Engineer: The target is the inhibitor I9 domain of the subtilisin-like serine protease EN45_076310 from Penicillium chrysogenum: SYIVVMNDGVSTAQFETHRNWAANVHARTRSLKGGESGPGKHFDINGMKGYSASFDDRTVKDIASDPTVKYVEPDMVVN

The starting nanobody, numbered sequentially like the target, is: QVQLQESGGGLVQAGGSLRLSCTASGRTSSIKTMGWFRQAPGKDREFVAAIILNNGATDNAGSVKGRFTISRDNAKNTVYLQMNSLKPEDTAVYYCAAGNAKILRSEPLYDYWGQGTQVTVSS

Backbone model:
């Protein structure tokens, strides 16, 4: 899974719009493959907005290209 | 096509410092992320550090946090890895990598790779 972090200054409305869009991108991919859940839990910590999600590599590249995204990282196993 | 050229590797004593450089050439306008991975003999290649070129966001592996700093010079299509307080465990071939997406750690999602530069830290 991945953590998606939004750019500074992204509004709550923009964040929700992005997450809905990301869920739709994921849902289309999962429909073709009998898929799983997409965007999961989200956070807003002192204005830093982000969410965790299960995306395949192609989908995550599409999500990361969205202009409102600051960066994406793997939601790595705690080590 | 994008080509990556590393420089700055070498032999250094423990506690010393080195600065690695990686310059991108070719069709560089699509590059969103540049970073460094390393591979020690007999081990898997591991993430070291990366930077998102347009906003400066960075990530470092825990084993190098506080000792290594990644930075960028966008005018030169170059990123740097400042390596301080080097330890023998840092001995590895260091690879520059670049990606077309704003993704920091995920090695399979980097699109372009350099040839690597050897860093050897002696005790």

Analyst: Every structure and outcome here is predicted, and none comes from a measurement.

Engineer: The first step makes N100->P, S106->A and P108->H in the binder's CDR3. Improvement or regression?

Analyst: A predicted improvement, so this becomes the current lead. H108 hydrogen-bonds to target D57, where proline had no steady contact. A106 rests on target P74 as serine did, and position 100 stays uninvolved. Binder R105 trades its salt bridge with target E73 for a backbone hydrogen bond, and binder I103 loses target K61. The histidine may help, but no change is isolated.

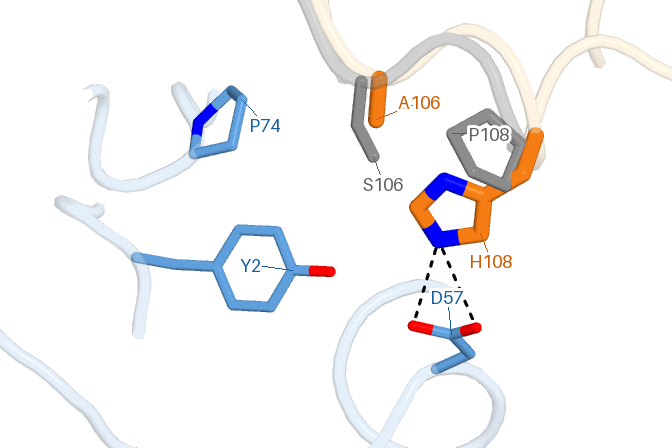
S106->A and P108->H near target Y2, D57 and P74, with old side chains gray, new ones orange and target residues blue. Each close-up shows one of several predicted models, with close polar atoms joined by dashes; the text follows the consensus of the predictions, so the two can differ.

Engineer: How do I103->M, L104->Y and L109->E in CDR3 affect the bound state?

Analyst: It is predicted to be greatly destabilised, with no reliable placement. I103 sits against target V60, A64 and V72, L104 against Y71 and E73, and L109 against D57 and K61. Longer, bulkier or charged replacements may fit these surfaces poorly.

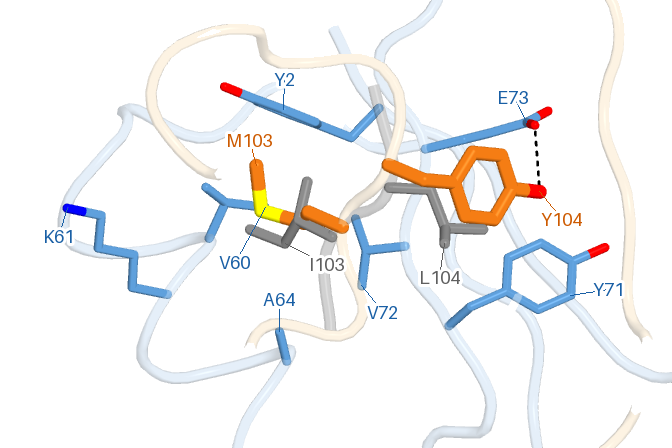
I103->M and L104->Y near target V60, A64, Y71 and V72.

Engineer: Rank A101->S with A106->G, both in CDR3, against the current lead.

Analyst: The lead is predicted to bind more strongly, and the variant's position is uncertain. The alanines touch target K61 and P74 respectively. Serine adds polarity and glycine removes a methyl group, which could weaken those contacts or loosen the loop.

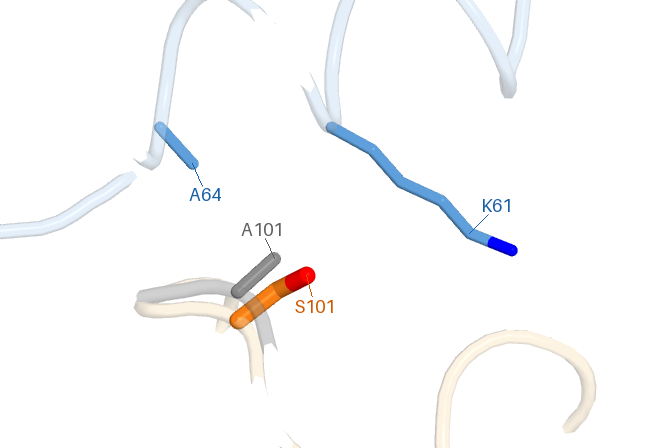
A101->S beside target K61 and A64.

Engineer: What do I103->L, L104->I and D111->E in CDR3 do to binding?

Analyst: They sharply erode predicted binding and leave the docking unresolved. D111 only grazes target K61, while the other two are well engaged. Swapping leucine and isoleucine preserves hydrophobicity but moves the branch point, so shape may matter here.

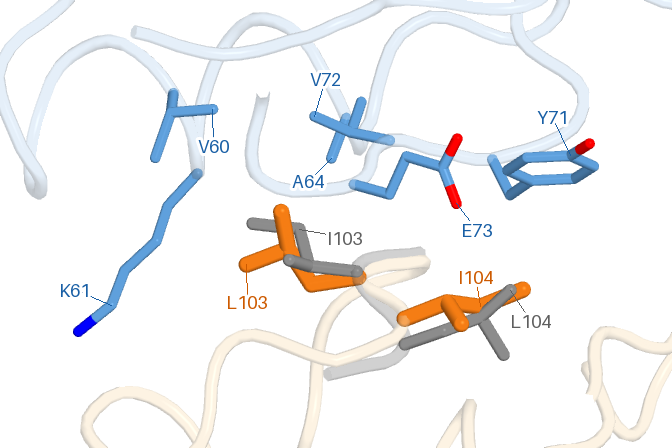
I103->L and L104->I near target V60, A64, Y71 and V72.

Engineer: Verdict on N55->D in CDR2 with K102->R in CDR3?

Analyst: Predicted to be very detrimental, with no dependable complex. N55 hydrogen-bonds to the backbone of target K70, and K102 to that of D66 and V69. Aspartate lacks asparagine's donor group, and arginine's broad tip may not fit where lysine's does.

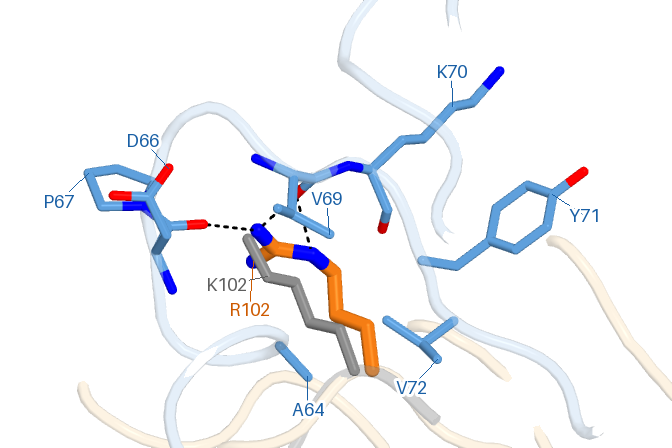
K102->R near target D66, V69 and V72.

Engineer: Is G99->L, at the base of CDR3, an improvement or a regression?

Analyst: An improvement in the predictions, and it joins the lead. Neither residue steadily touches the target, but binder I103 regains target K61. Leucine is less flexible than glycine, so I infer that it may steady the loop.

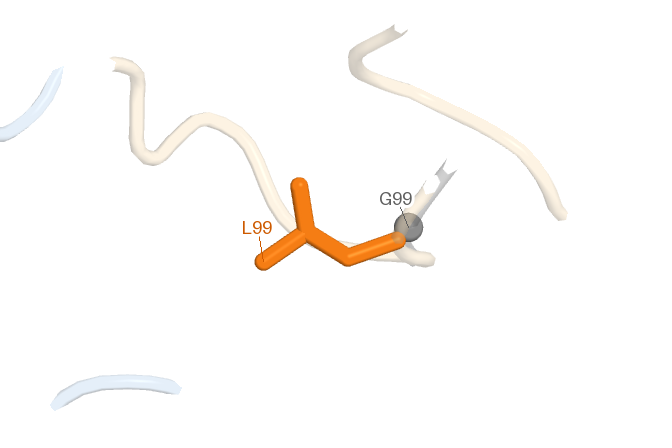
G99->L, with no target residue close enough to draw.

Engineer: What happens to the bound state with D59->K in CDR2, plus K102->F and L109->N in CDR3?

Analyst: It is heavily destabilised in the model, and no clear arrangement emerges. K59 could relieve the like-charge pairing with target E73. However, phenylalanine cannot make K102's side-chain hydrogen bonds, and asparagine offers less nonpolar surface than L109.

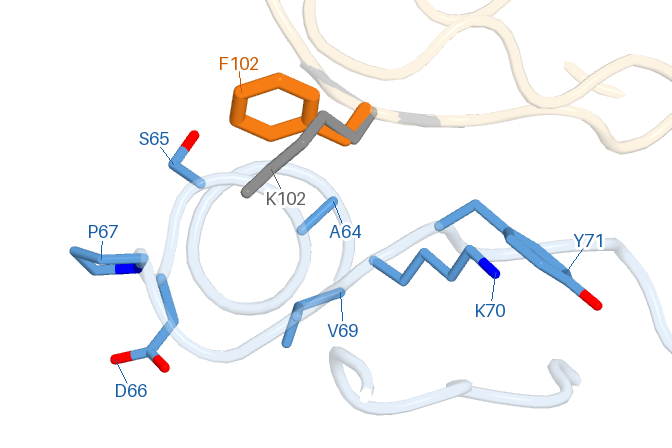
K102->F laid onto the earlier design's pose, near target D66, V69 and K70.

Engineer: Which binds more strongly, the lead or a CDR3 with L104->V and A106->L?

Analyst: The lead, by a wide predicted margin. Yet V104 keeps leucine's contacts with target Y71 and E73 and its backbone bond to V72. L106 reaches target Y2 and P74, where alanine only brushed P74. Binder D59 loses its packing against E73, but the contacts don't explain so large a drop.

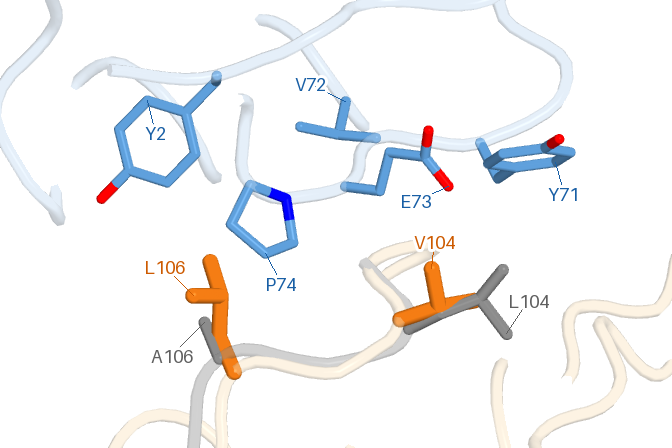
L104->V and A106->L near target Y2, Y71, E73 and P74.

Engineer: How does binding respond to L104->Y with L109->R in CDR3?

Analyst: Predicted binding falls steeply, and the variant finds no convincing seat. Tyrosine may be too bulky beside target Y71. Arginine might pair with target D57, but it also brings positive charge toward K61.

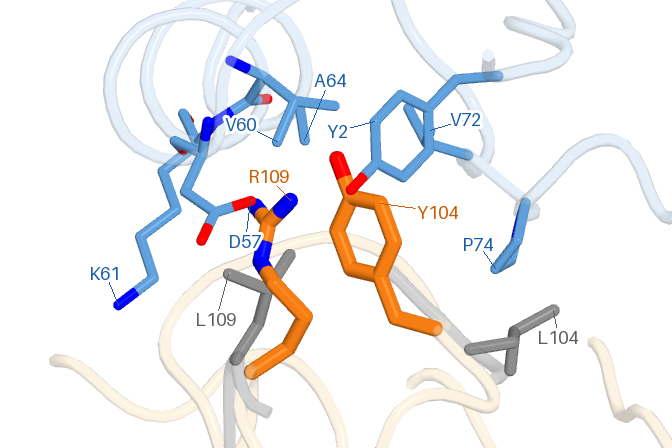
L104->Y and L109->R laid onto the earlier design's pose, near target D57, K61 and V72.

Engineer: Your verdict on K32->S in CDR1 and I52->V in CDR2?

Analyst: Beneficial, as modelled, and both carry forward. Position 32 has no steady contact either way. I52 leaned on target Y71, while the shorter valine only skims K70 and Y71. Binder L109 gains a backbone hydrogen bond to target K61, so the loops may settle differently.

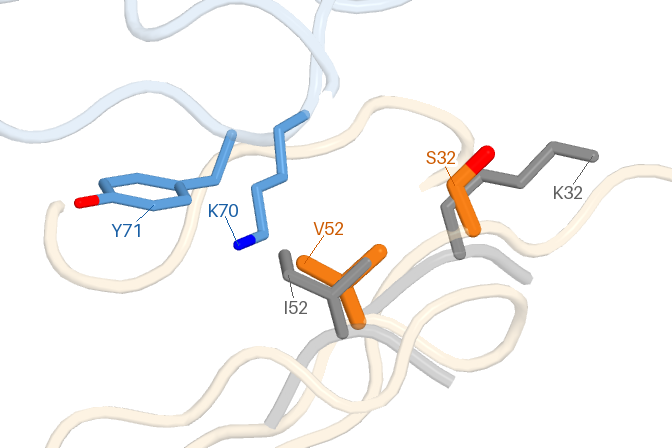
I52->V and K32->S, with target K70 and Y71.

Engineer: Are K102->Q, I103->V and L104->K in CDR3 an improvement or a regression?

Analyst: A large predicted regression, with no trustworthy pose. Glutamine removes the charge near the backbone of target D66 and V69, valine offers less to the patch around V60, and lysine puts a charge on the residue that lay against Y71. Any could be responsible.

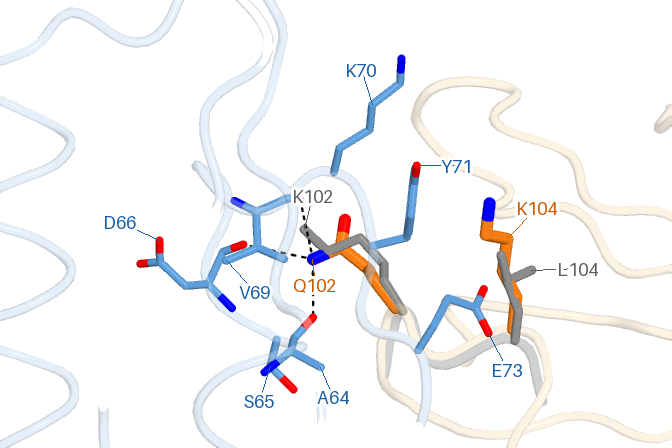
K102->Q and L104->K near target D66, V69, Y71 and E73.

Engineer: How would you characterise the bound state after I31->L in CDR1?

Analyst: Essentially unaltered in the prediction, so the lead keeps I31. Neither side chain makes steady contact with the target, which fits the lack of effect.

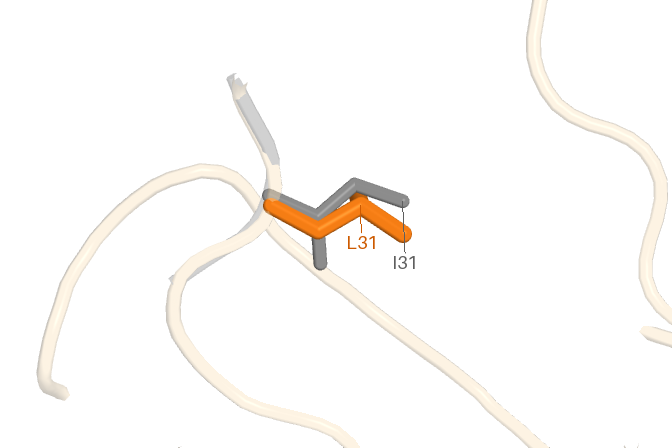
I31->L, with no target residue within drawing range.

Engineer: Rank A101->D with R105->G, both in CDR3, against the lead.

Analyst: The variant is predicted to be stronger and becomes the lead. D101 lies against target K61 as alanine did, and opposite charges may help, though no salt bridge appears. G105 loses arginine's backbone bond to target E73 and hardly meets P74. Binder A57 gains target K70, while binder D59 and L104 leave E73 and binder K102 leaves S65. Neither change can be credited alone.

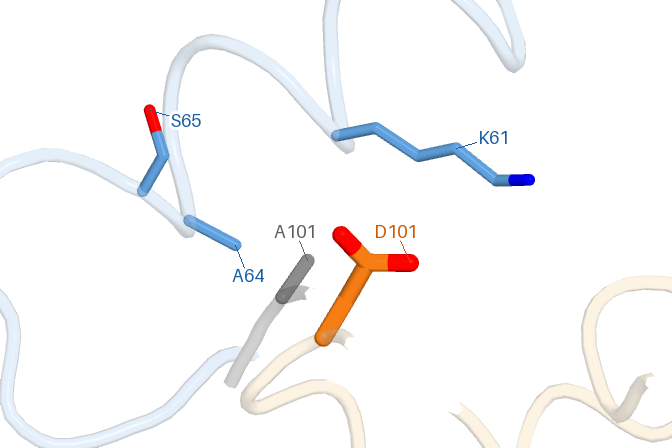
A101->D beside target K61, A64 and S65.

Engineer: What does L104->P in CDR3 do?

Analyst: It severely erodes predicted binding, and the pose becomes uncertain. L104 lies against target Y71 and pairs backbone to backbone with V72. Proline has no backbone NH and bends the chain, so it probably disrupts that pairing.

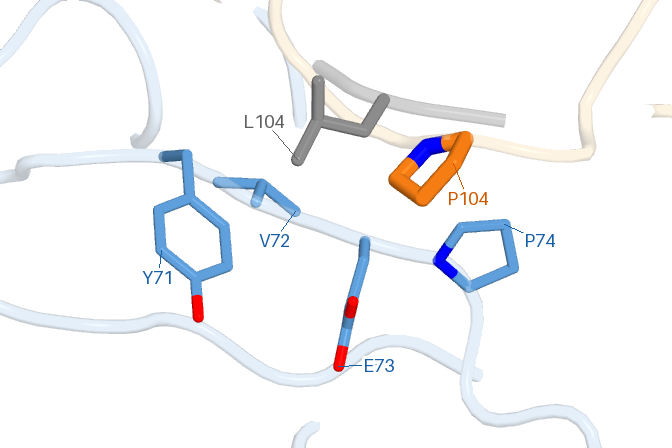
L104->P laid onto the earlier design's pose, near target Y71, V72 and E73.

Engineer: Verdict on L104->N with L109->M in CDR3?

Analyst: Strongly detrimental in the model, with no settled binding mode. Asparagine can keep a backbone bond but is a polar partner for the ring of target Y71. Methionine is more flexible than the leucine resting on target D57. Their effects can't be separated.

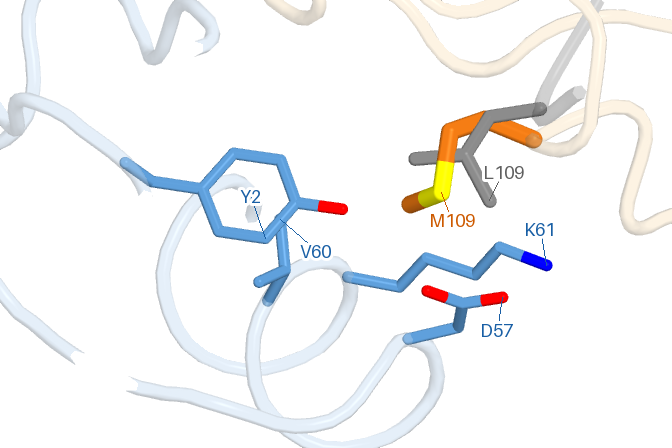
L109->M near target D57, V60 and K61.

Engineer: Improvement or regression for D101->I and G105->L in CDR3?

Analyst: A major predicted regression. I101 touches target A64 as well as K61, and L105 sits more fully on P74 than glycine. Meanwhile binder A57 loses target K70 and binder I103 loses K61. The added bulk may displace neighbours, and the negative charge beside K61 is gone.

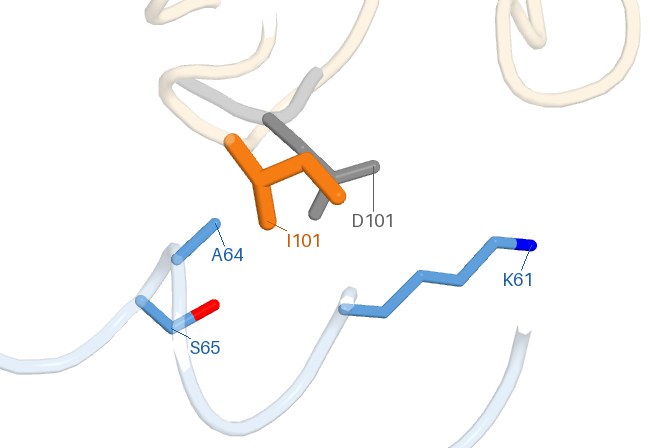
D101->I beside target K61, A64 and S65.

Engineer: What do D59->E in CDR2 and A106->R in CDR3 do to the bound state?

Analyst: They are predicted to destabilise it. R106 hydrogen-bonds to the backbone of target S1 and presses on Y2 and P74, which alanine only grazed. But the longer E59 now touches target E73, and repulsion could outweigh those gains.

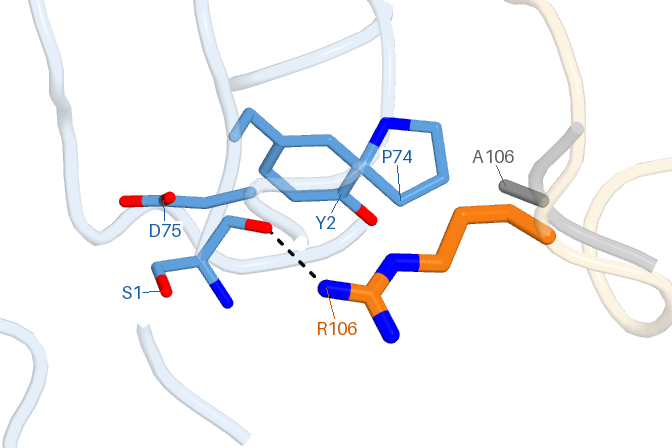
A106->R near target S1, Y2 and P74.

Engineer: How does N55->D in CDR2, with K102->F and A106->I in CDR3, rank against the lead?

Analyst: The lead is expected to bind far more strongly, and the variant cannot be placed reliably. D55 and F102 both give up side-chain donors that reached the target backbone, at K70 and at D66 and V69 respectively. Isoleucine may also crowd target Y2 and P74.

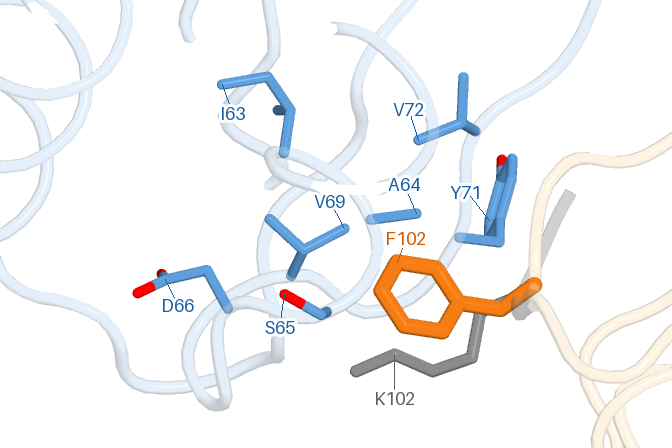
K102->F laid onto the earlier design's pose, near target D66, V69 and V72.

Engineer: How do V52->I in CDR2 and L109->I in CDR3 change binding?

Analyst: They greatly weaken it in the prediction. I52 restores fuller contact with target Y71, and I109 touches D57 as leucine did. Binder D111 gains a salt bridge to target K61, while binder A57 loses K70. These shifts don't account for the size of the loss.

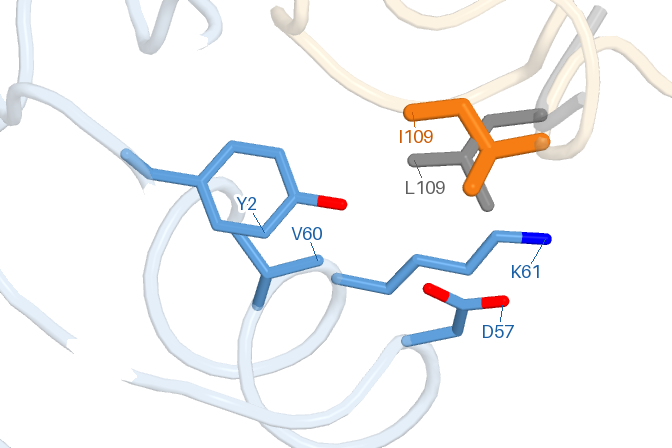
L109->I near target D57, V60 and K61.

Engineer: Which design is best overall?

Analyst: The one carrying K32->S, I52->V, G99->L, N100->P, A101->D, R105->G, S106->A and P108->H. It has a confidently modelled interface and ranks far above the start in predicted binding: QVQLQESGGGLVQAGGSLRLSCTASGRTSSISTMGWFRQAPGKDREFVAAIVLNNGATDNAGSVKGRFTISRDNAKNTVYLQMNSLKPEDTAVYYCAALPDKILGAEHLYDYWGQGTQVTVSS

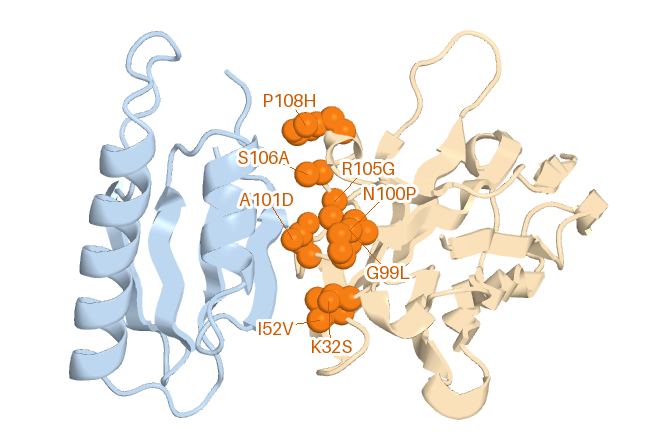
The whole final complex, with the target pale blue, the binder pale orange and side chains that differ from the start as orange spheres.

Engineer: What does this target want from a binder?

Analyst: The predictions favor a CDR3 whose backbone pairs with the target strand at V72, through binder positions 102 and 104. They favor lysine at 102, donating hydrogen bonds to the backbone of target D66 and V69. Isoleucine at 103 covers the target helix at V60, K61 and A64 along with V72, and leucine at 104 meets Y71.

Around that core, they favor histidine at 108 and leucine at 109 against target D57, aspartate at 101 beside K61, small residues at 105 and 106, and leucine at 99, perhaps as loop support. In CDR2, N55 bonds to the backbone of target K70, and A57 rests on K70 and Y71.

They disfavor proline at 104, and every variant altering 55, 102, 103, 104 or 109 fares far worse, even with similar side chains. Most of those changes come in groups, so individual blame is uncertain. Adding bulk just to make more contacts is also best avoided, since the variants that enlarge 105 or 106 in the lead gain contacts there yet lose predicted binding.